# Substitutions in a nanobody directed at phosphopantetheine adenylyltransferase

The target was phosphopantetheine adenylyltransferase, an enzyme of coenzyme A biosynthesis, from a Candidatus Helarchaeota archaeon. Its site comprised strands flanked by helices and loops, mixing hydrophobic and charged side chains.

Target sequence: MLHVVGVAGTFGPLHIGHEVLLRKAFEVGEKVLVALTTEAMLQRKELKEKIPPYDTRKEHLERFLKAEGFEGRYEIIPLDDPYGVAITLEEQEGIVTSEDTRKGAEKINKIRKERGMKPLKIFTIKLVSARDGKPISSTRMRKSEIDSEGNLKD

Starting nanobody (VHH) sequence: QVQLVESGGGLVQAGGSLRLSCAASGRPPDFYVSGWFRQAPGKEREFVAAIFVRIGITYYADSVKGRFTISRDNAKNTVYLQMNSLKPEDTAVYYCAATRPGGSAGRSPEDFDYWGQGTQVTVSS

A model of the two together, with the target as the first chain:
Amino acid sequence: MLHVVGVAGTFGPLHIGHEVLLRKAFEVGEKVLVALTTEAMLQRKELKEKIPPYDTRKEHLERFLKAEGFEGRYEIIPLDDPYGVAITLEEQEGIVTSEDTRKGAEKINKIRKERGMKPLKIFTIKLVSARDGKPISSTRMRKSEIDSEGNLKD
Amino acid sequence: QVQLVESGGGLVQAGGSLRLSCAASGRPPDFYVSGWFRQAPGKEREFVAAIFVRIGITYYADSVKGRFTISRDNAKNTVYLQMNSLKPEDTAVYYCAATRPGGSAGRSPEDFDYWGQGTQVTVSS
Repeated sequence: MLHVVGVAGTFGPLHIGHEVLLRKAFEVGEKVLVALTTEAMLQRKELKEKIPPYDTRKEHLERFLKAEGFEGRYEIIPLDDPYGVAITLEEQEGIVTSEDTRKGAEKINKIRKERGMKPLKIFTIKLVSARDGKPISSTRMRKSEIDSEGNLKD
Repeated sequence: QVQLVESGGGLVQAGGSLRLSCAASGRPPDFYVSGWFRQAPGKEREFVAAIFVRIGITYYADSVKGRFTISRDNAKNTVYLQMNSLKPEDTAVYYCAATRPGGSAGRSPEDFDYWGQGTQVTVSS
């Protein structure tokens, strides 16, 4: 088990794919930094006006993490840029990604190397599929295509 | 309304140790990061060490790694800086600082929202 692991996302709205991602972070890391995107990061997101405010997304995350029994093992920190503390915090040892976000972690490791920092160990999970065989995503939920468990909506 | 108050500064010979304390008074918010900066005469304020208050993750300036240790006591809402193997170049005013909930985790004075008045540390040869 690594000492400090990071995981990042918008988590808006939270869905079962996010839950798998978060559980993996606590499986591989003793302490987890959950980087939550601020509005500054959301300007290019599809249907950004339907994304809940930062404080609402943080409250939903806190509710989930507490229900899982992870109290005392995490801090939710704001993410104002694609890299956050991952390129400045030498004490971070790992990062958990999904298949579609792995490239971001590889770029973080390029920057860490340029700065003389130890590379993060990258843990990548498979995307969780909805009932139609396509990945669950918050964007699809905002479009009313699926619910948080990947069931199709009319 | 919220005040950070440093204590424990003083005069010490090179190679010696000091322990600084930073207590928050009033009704402080739940800080995300608490830390220490220092400023020598004629120089800019520089980062020393910081701690994520809730989970205890720490980070340090290169110049103090291995010699200084930041820690916290949640029951007392107090942050400490243990300074060992002190050198004359550690002479400075040491400032306690903290970030608001939802604040940044960084190394620049601009990242910090709350500041103490400072405590003098003087390391003689």

All structures and binding outcomes described here were computed, not measured. Numbering is sequential along each chain, and every substitution was made in the binder.

## Y59N and G103A

The first step changed Y to N at position 59 (CDR2) and G to A at position 103 (CDR3). The tyrosine had rested against target L89, and the glycine had grazed target P78. With both substitutions, binding was expected to stay level with the starting design, which was retained. Both contacts persisted, and binder T58 gained a hydrogen bond to target E91, so the ring appeared dispensable in this combination.

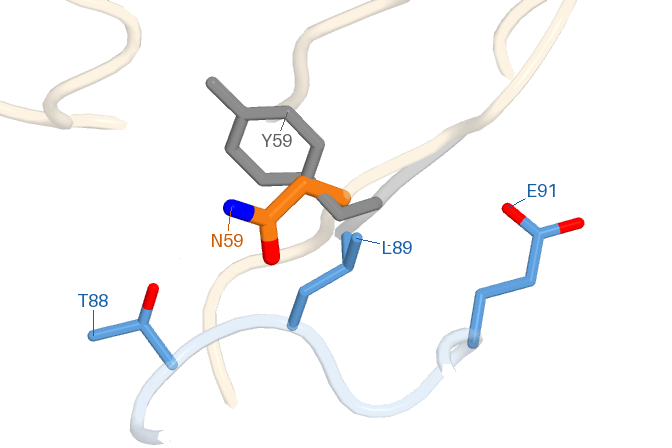
Y59N is shown near target T88, L89 and E91, with the old side chain gray, the new one orange and target residues blue. The close-ups each come from a single predicted structure, whose polar contacts are dashed; some don't hold up in repeat predictions, and the text doesn't count them.

## V53L

Changing V to L at position 53 (CDR2) replaced a residue with no steady target contact. Here the substitution raised predicted binding and was carried forward. Leucine made no steady contact either, leaving the gain unexplained.

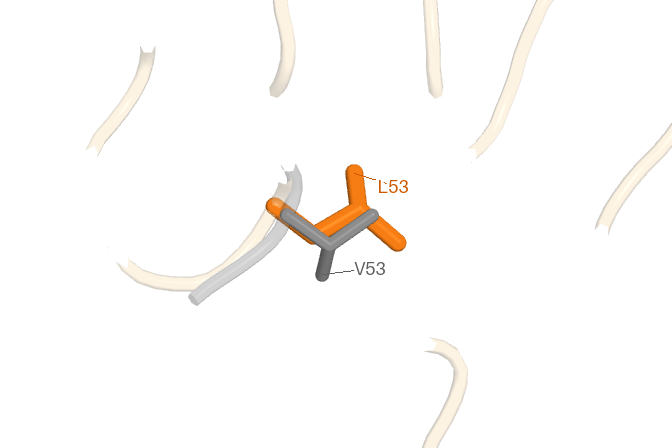
V53L is shown with no target residue close enough to draw.

## I55V and G56W

This CDR2 step changed I to V at position 55 and G to W at position 56. The isoleucine had touched target R73, Y74 and E75 and made a backbone hydrogen bond to K31; the glycine had no stable partner. Introducing the pair lowered predicted affinity, and it was dropped. No reliable pose emerged; lost packing or the bulk of tryptophan may have been responsible.

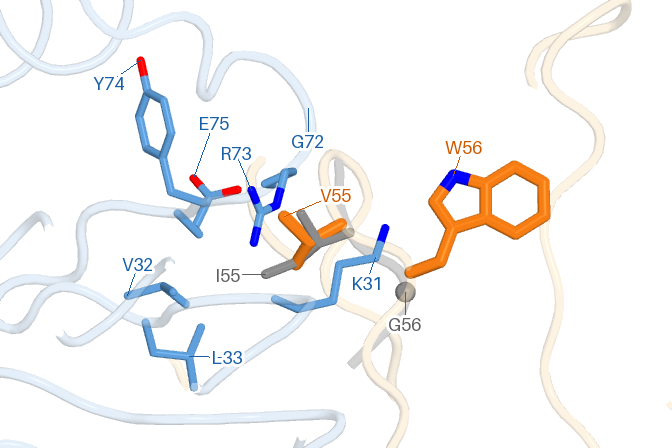
I55V and G56W are shown near target K31 to L33 and G72 to E75.

## P101G

In CDR3, P to G at position 101 replaced a proline that had brushed target K58. The substitution seemed to enhance modelled affinity greatly and was kept. Glycine lightly touched target P78, while binder D30 gained a salt bridge to target K58 and binder I55 a backbone hydrogen bond to target E75. Although binder I57 and R107 lost contacts, a more flexible loop probably let the nanobody settle better.

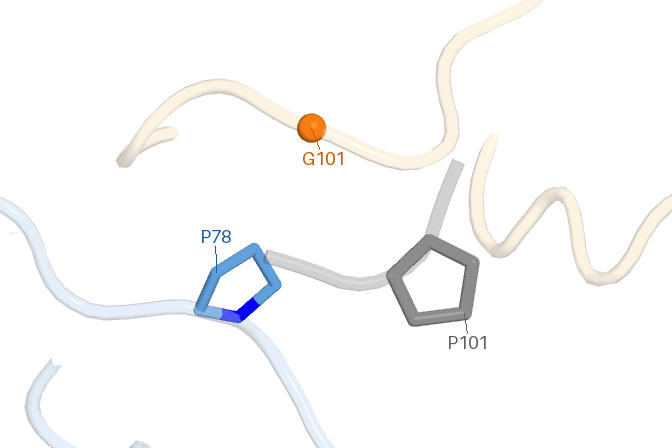
P101G is shown near target P78, with the old binder laid onto the new pose.

## T58A and A105D

Next came T to A at position 58 (CDR2) and A to D at position 105 (CDR3), whose original residues had grazed target E91 and packed against target V85, respectively. The pair was predicted to make the nanobody bind better, and both were kept. Binder A58 still grazed target E91, D105 lay against target T88, and binder R54 shifted its packing from target E75 to Y74, adding a hydrogen bond. Neither substitution could be credited alone.

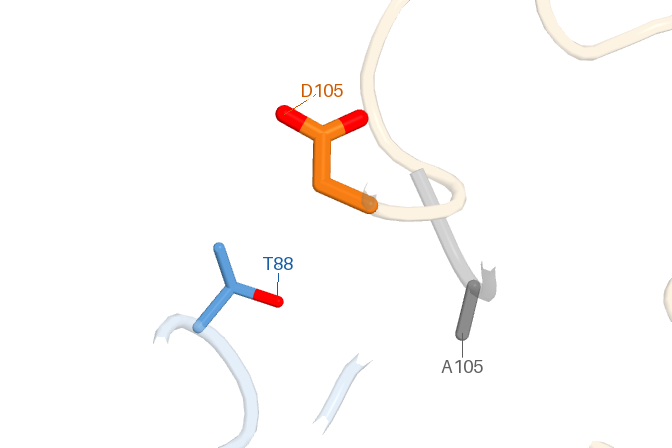
A105D is shown near target T88, with the old binder laid onto the new pose.

## S104I and D111E

This CDR3 step changed S to I at position 104 and D to E at position 111. The serine had skimmed target D81, G84 and V85, whereas the aspartate had no lasting contact. Binding was expected to match the best design so far, and neither was adopted. Contacts at both positions were unchanged, suggesting that isoleucine found no additional surface to bury.

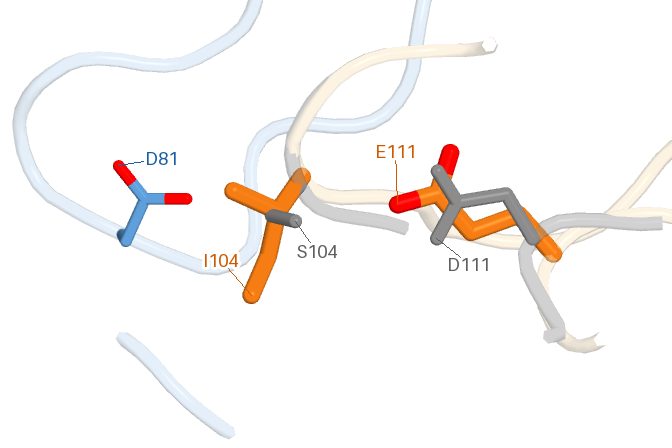
S104I and D111E are shown with target D81.

## D30S and R54T

Changing D to S at position 30 (CDR1) and R to T at position 54 (CDR2) replaced the salt-bridge partners of target K58 and E62, respectively. The arginine had also engaged target Y74 and E75. Here the pair lowered predicted binding and was discarded. Serine made no steady contact, while threonine touched target G72 and hydrogen-bonded to E75, apparently too little to replace the charge pairs.

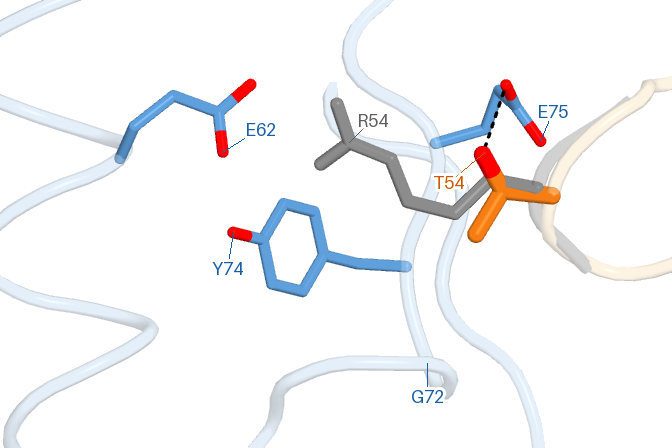
R54T is shown near target E62, G72, Y74 and E75.

## D30Y and Y32D

In CDR1, D to Y at position 30 accompanied Y to D at position 32. The original aspartate had paired with target K58, and the tyrosine had covered target E75, I77 and P78. Introducing both sharply lowered predicted affinity, and neither was kept. Binder Y30 found no partner, while D32 bridged to target K58 but sat near target E75. Lost aromatic packing and charge repulsion probably contributed.

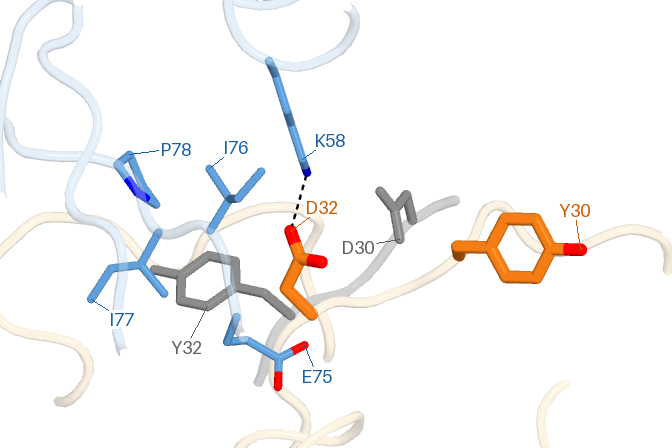
Y32D and D30Y are shown near target K58 and E75 to P78.

## Y32W, I55E and G102F

This step combined Y to W at position 32, I to E at position 55 and G to F at position 102 (CDR3). On the target, the tyrosine had contacted E75, I77 and P78; the isoleucine K31, L33 and R73 to E75; and the glycine, faintly, P78 and D80. The combination seemed to diminish modelled affinity severely and was rejected. Without a dependable pose, added bulk and a partly buried charge remained only possible causes.

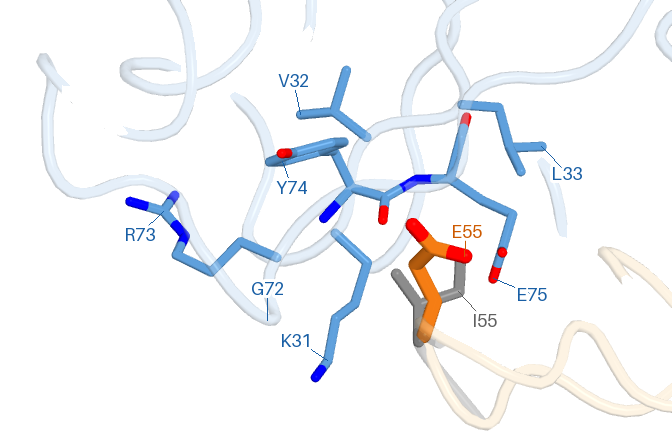
I55E is shown near target K31 to L33 and G72 to E75, with the variant laid onto the earlier pose.

## S104I

On its own, S to I at position 104 replaced the serine that skimmed target D81, G84 and V85. The nanobody was predicted to bind no differently, so serine stayed. Isoleucine made the same marginal contacts, presumably too loose for its hydrophobicity to matter.

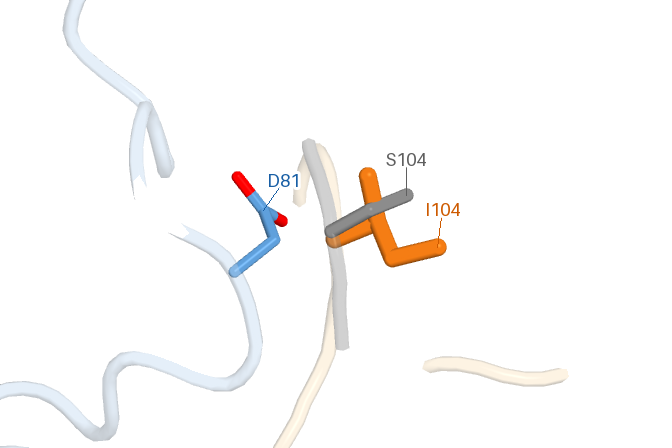
S104I is shown near target D81.

## F52I and R54Y

In CDR2, F to I at position 52 was paired with R to Y at position 54. The phenylalanine had packed against target L33, E75, I77 and L89, and the arginine had engaged target E62, Y74 and E75. Binding was expected to fall far below the best design so far, which was retained. The variant could not be placed confidently, perhaps because it lacked both the phenylalanine ring and the positive charge.

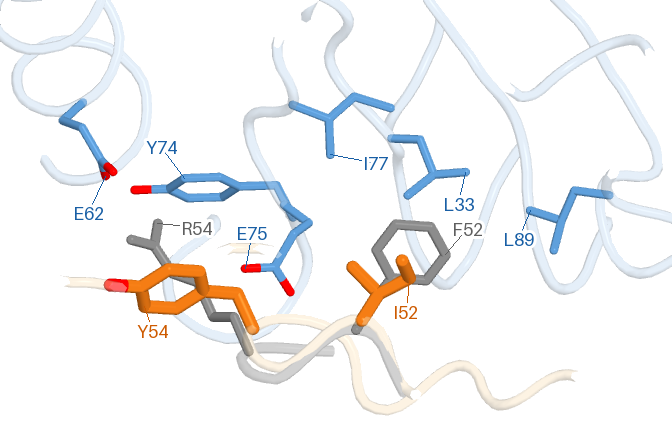
R54Y and F52I are shown near target L33, E62, Y74, E75, I77 and L89, with the variant laid onto the earlier pose.

## G102D

Changing G to D at position 102 replaced the glycine that grazed target P78 and D80. Here the substitution greatly lowered predicted binding and was dropped. Aspartate kept those light contacts, but backbone hydrogen bonds from binder L53 to target E75 and binder G103 to target D80 disappeared. Repulsion from that acidic residue or reduced backbone freedom may have disturbed the loop.

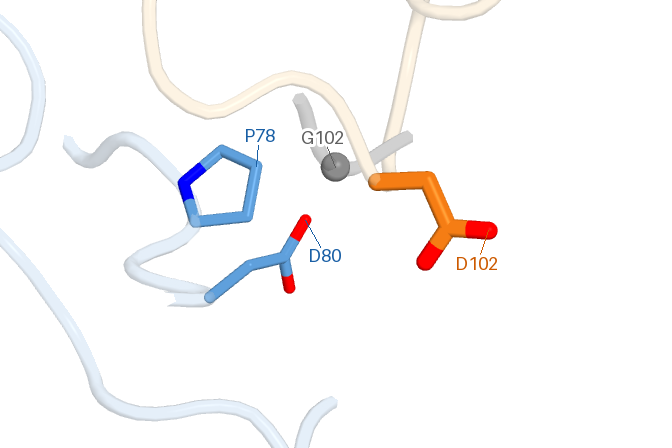
G102D is shown near target P78 and D80.

## I55M

The next substitution, I to M at position 55, replaced the side chain lying among target K31, L33 and R73 to E75. Introducing it lowered predicted affinity, so isoleucine remained. Methionine added a backbone hydrogen bond to target K31 but lost contact with R73, and hydrogen bonds to target Y74 and D80 vanished elsewhere. A branched, less flexible side chain may have fitted better.

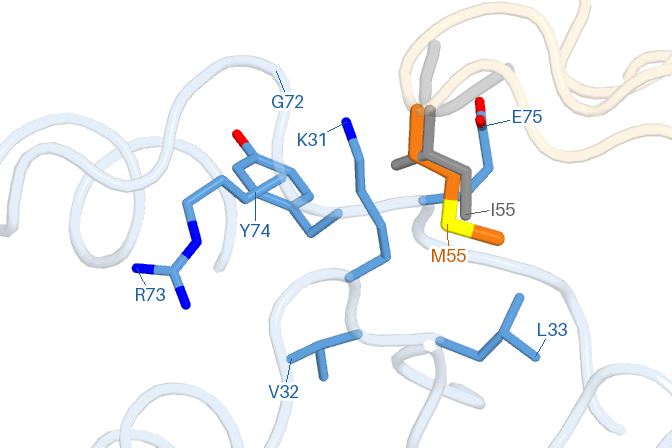
I55M is shown near target K31 to L33 and G72 to E75.

## F52I, R54K and I55Y

This step changed F to I at position 52, R to K at position 54 and I to Y at position 55. Together the original residues had contacted target K31, L33, E62, R73 to E75, I77 and L89. The substitutions seemed to diminish computed affinity drastically and were rejected. No trustworthy pose resulted; since lysine preserved the charge, altered shape was a plausible cause.

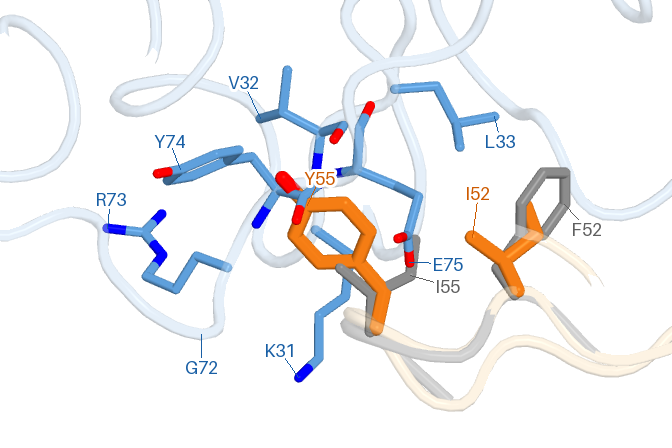
I55Y and F52I are shown near target K31 to L33 and G72 to E75, with the variant laid onto the earlier pose.

## Y32D

Alone, Y to D at position 32 replaced the ring covering target E75, I77 and P78. It was predicted to make the nanobody bind worse and was not kept. Aspartate displaced binder D30 as the partner of target K58 and approached the like-charged target E75. The new bridge apparently could not replace the ring, and the larger loss alongside D30Y suggested that this partner substitution had added harm.

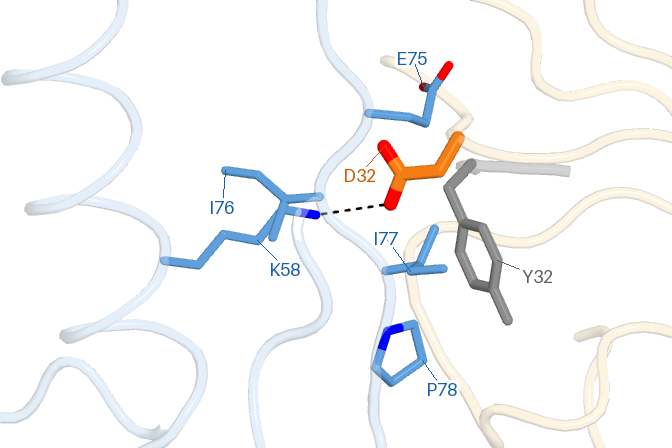
Y32D is shown near target K58 and E75 to P78.

## F52M

Changing F to M at position 52 replaced the ring spanning target L33, E75, I77 and L89. Binding was expected to decrease steeply relative to the best design so far, so phenylalanine stayed. Methionine reached only target L33 and I77, and binder D30 lost its salt bridge. Hydrophobicity alone thus appeared insufficient without the broad aromatic face.

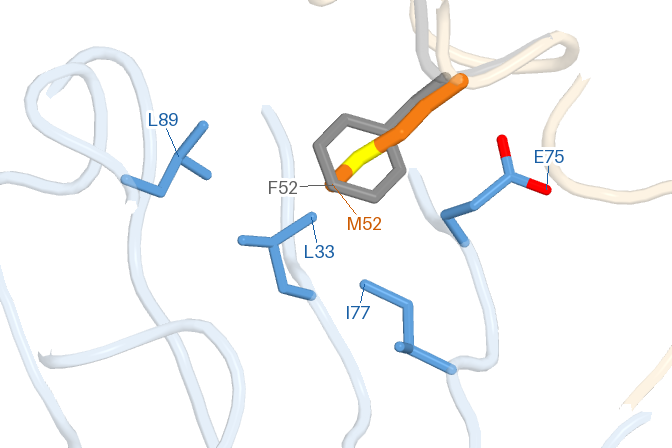
F52M is shown near target L33, E75, I77 and L89.

## G106L

In CDR3, G to L at position 106 replaced a residue without a stable target contact. Here the substitution raised predicted binding and was carried forward. Leucine packed against V85 on a target helix, and this hydrophobic contact probably outweighed hydrogen bonds lost to target Y74 and D80.

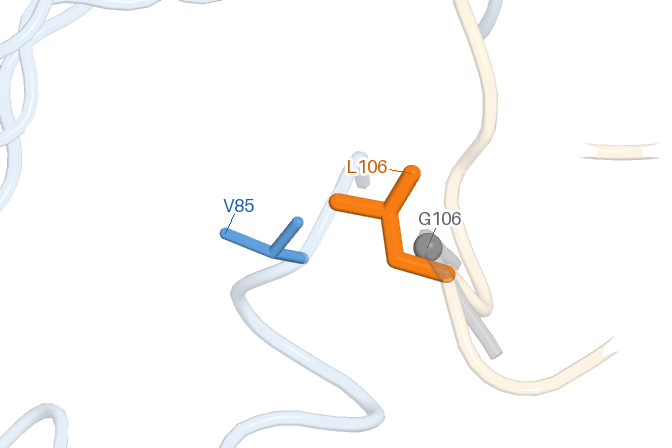
G106L is shown near target V85.

## P28T, S104I and D111E

This step combined P to T at position 28 (CDR1), S to I at position 104 and D to E at position 111. Only the serine had consistently approached the target, brushing D81, G84, V85 and T88. Introducing all three raised predicted affinity, and they were kept. Binder I104 now packed against target D81 and I87 with a backbone hydrogen bond to T88, while binder T28 and E111 remained unengaged. Since S104I and D111E had been neutral earlier, the gain may have depended on binder L106, T28 or both.

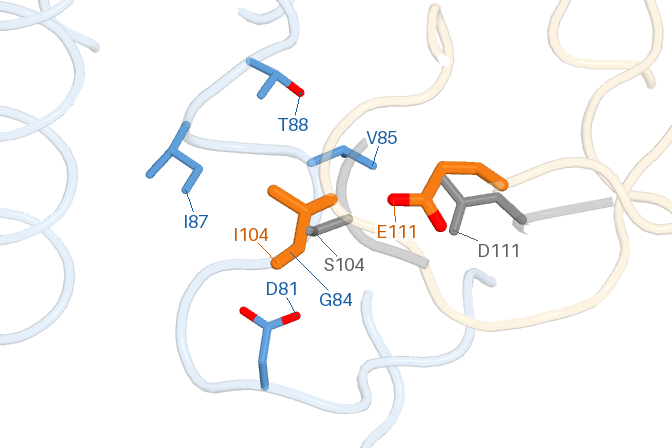
S104I and D111E are shown with target D81, G84, V85, I87 and T88.

## The accumulated substitutions

The overall best design carried P28T, V53L, T58A, P101G, S104I, A105D, G106L and D111E. It was predicted to bind far better than the start, with a confidently modelled interface.

Final sequence: QVQLVESGGGLVQAGGSLRLSCAASGRTPDFYVSGWFRQAPGKEREFVAAIFLRIGIAYYADSVKGRFTISRDNAKNTVYLQMNSLKPEDTAVYYCAATRGGGIDLRSPEEFDYWGQGTQVTVSS

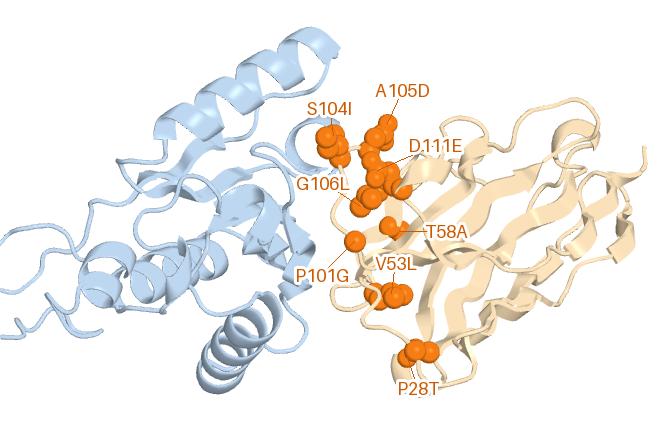
The final complex is shown with the target pale blue, the binder pale orange and the substituted side chains as orange spheres.

The predictions favored a binder anchored on the target's strands by aromatic residues at positions 32 and 52 and isoleucines at 55 and 57, with backbone hydrogen bonds from positions 53 to 55 to target E75. They also favored retaining binder D30 and R54, which in the best design paired with target K58 and E75. In CDR3, they preferred glycines at 101 and 102 and leucine at 106 against target V85, while isoleucine at 104 packed against target I87 only in the final combination.

The predictions disfavored aspartate at binder positions 32 and 102, both near acidic target residues, and methionine at 52 or 55. Every variant that altered binder F52, R54 or I55 was predicted to bind worse, whereas the gains came from positions around that core.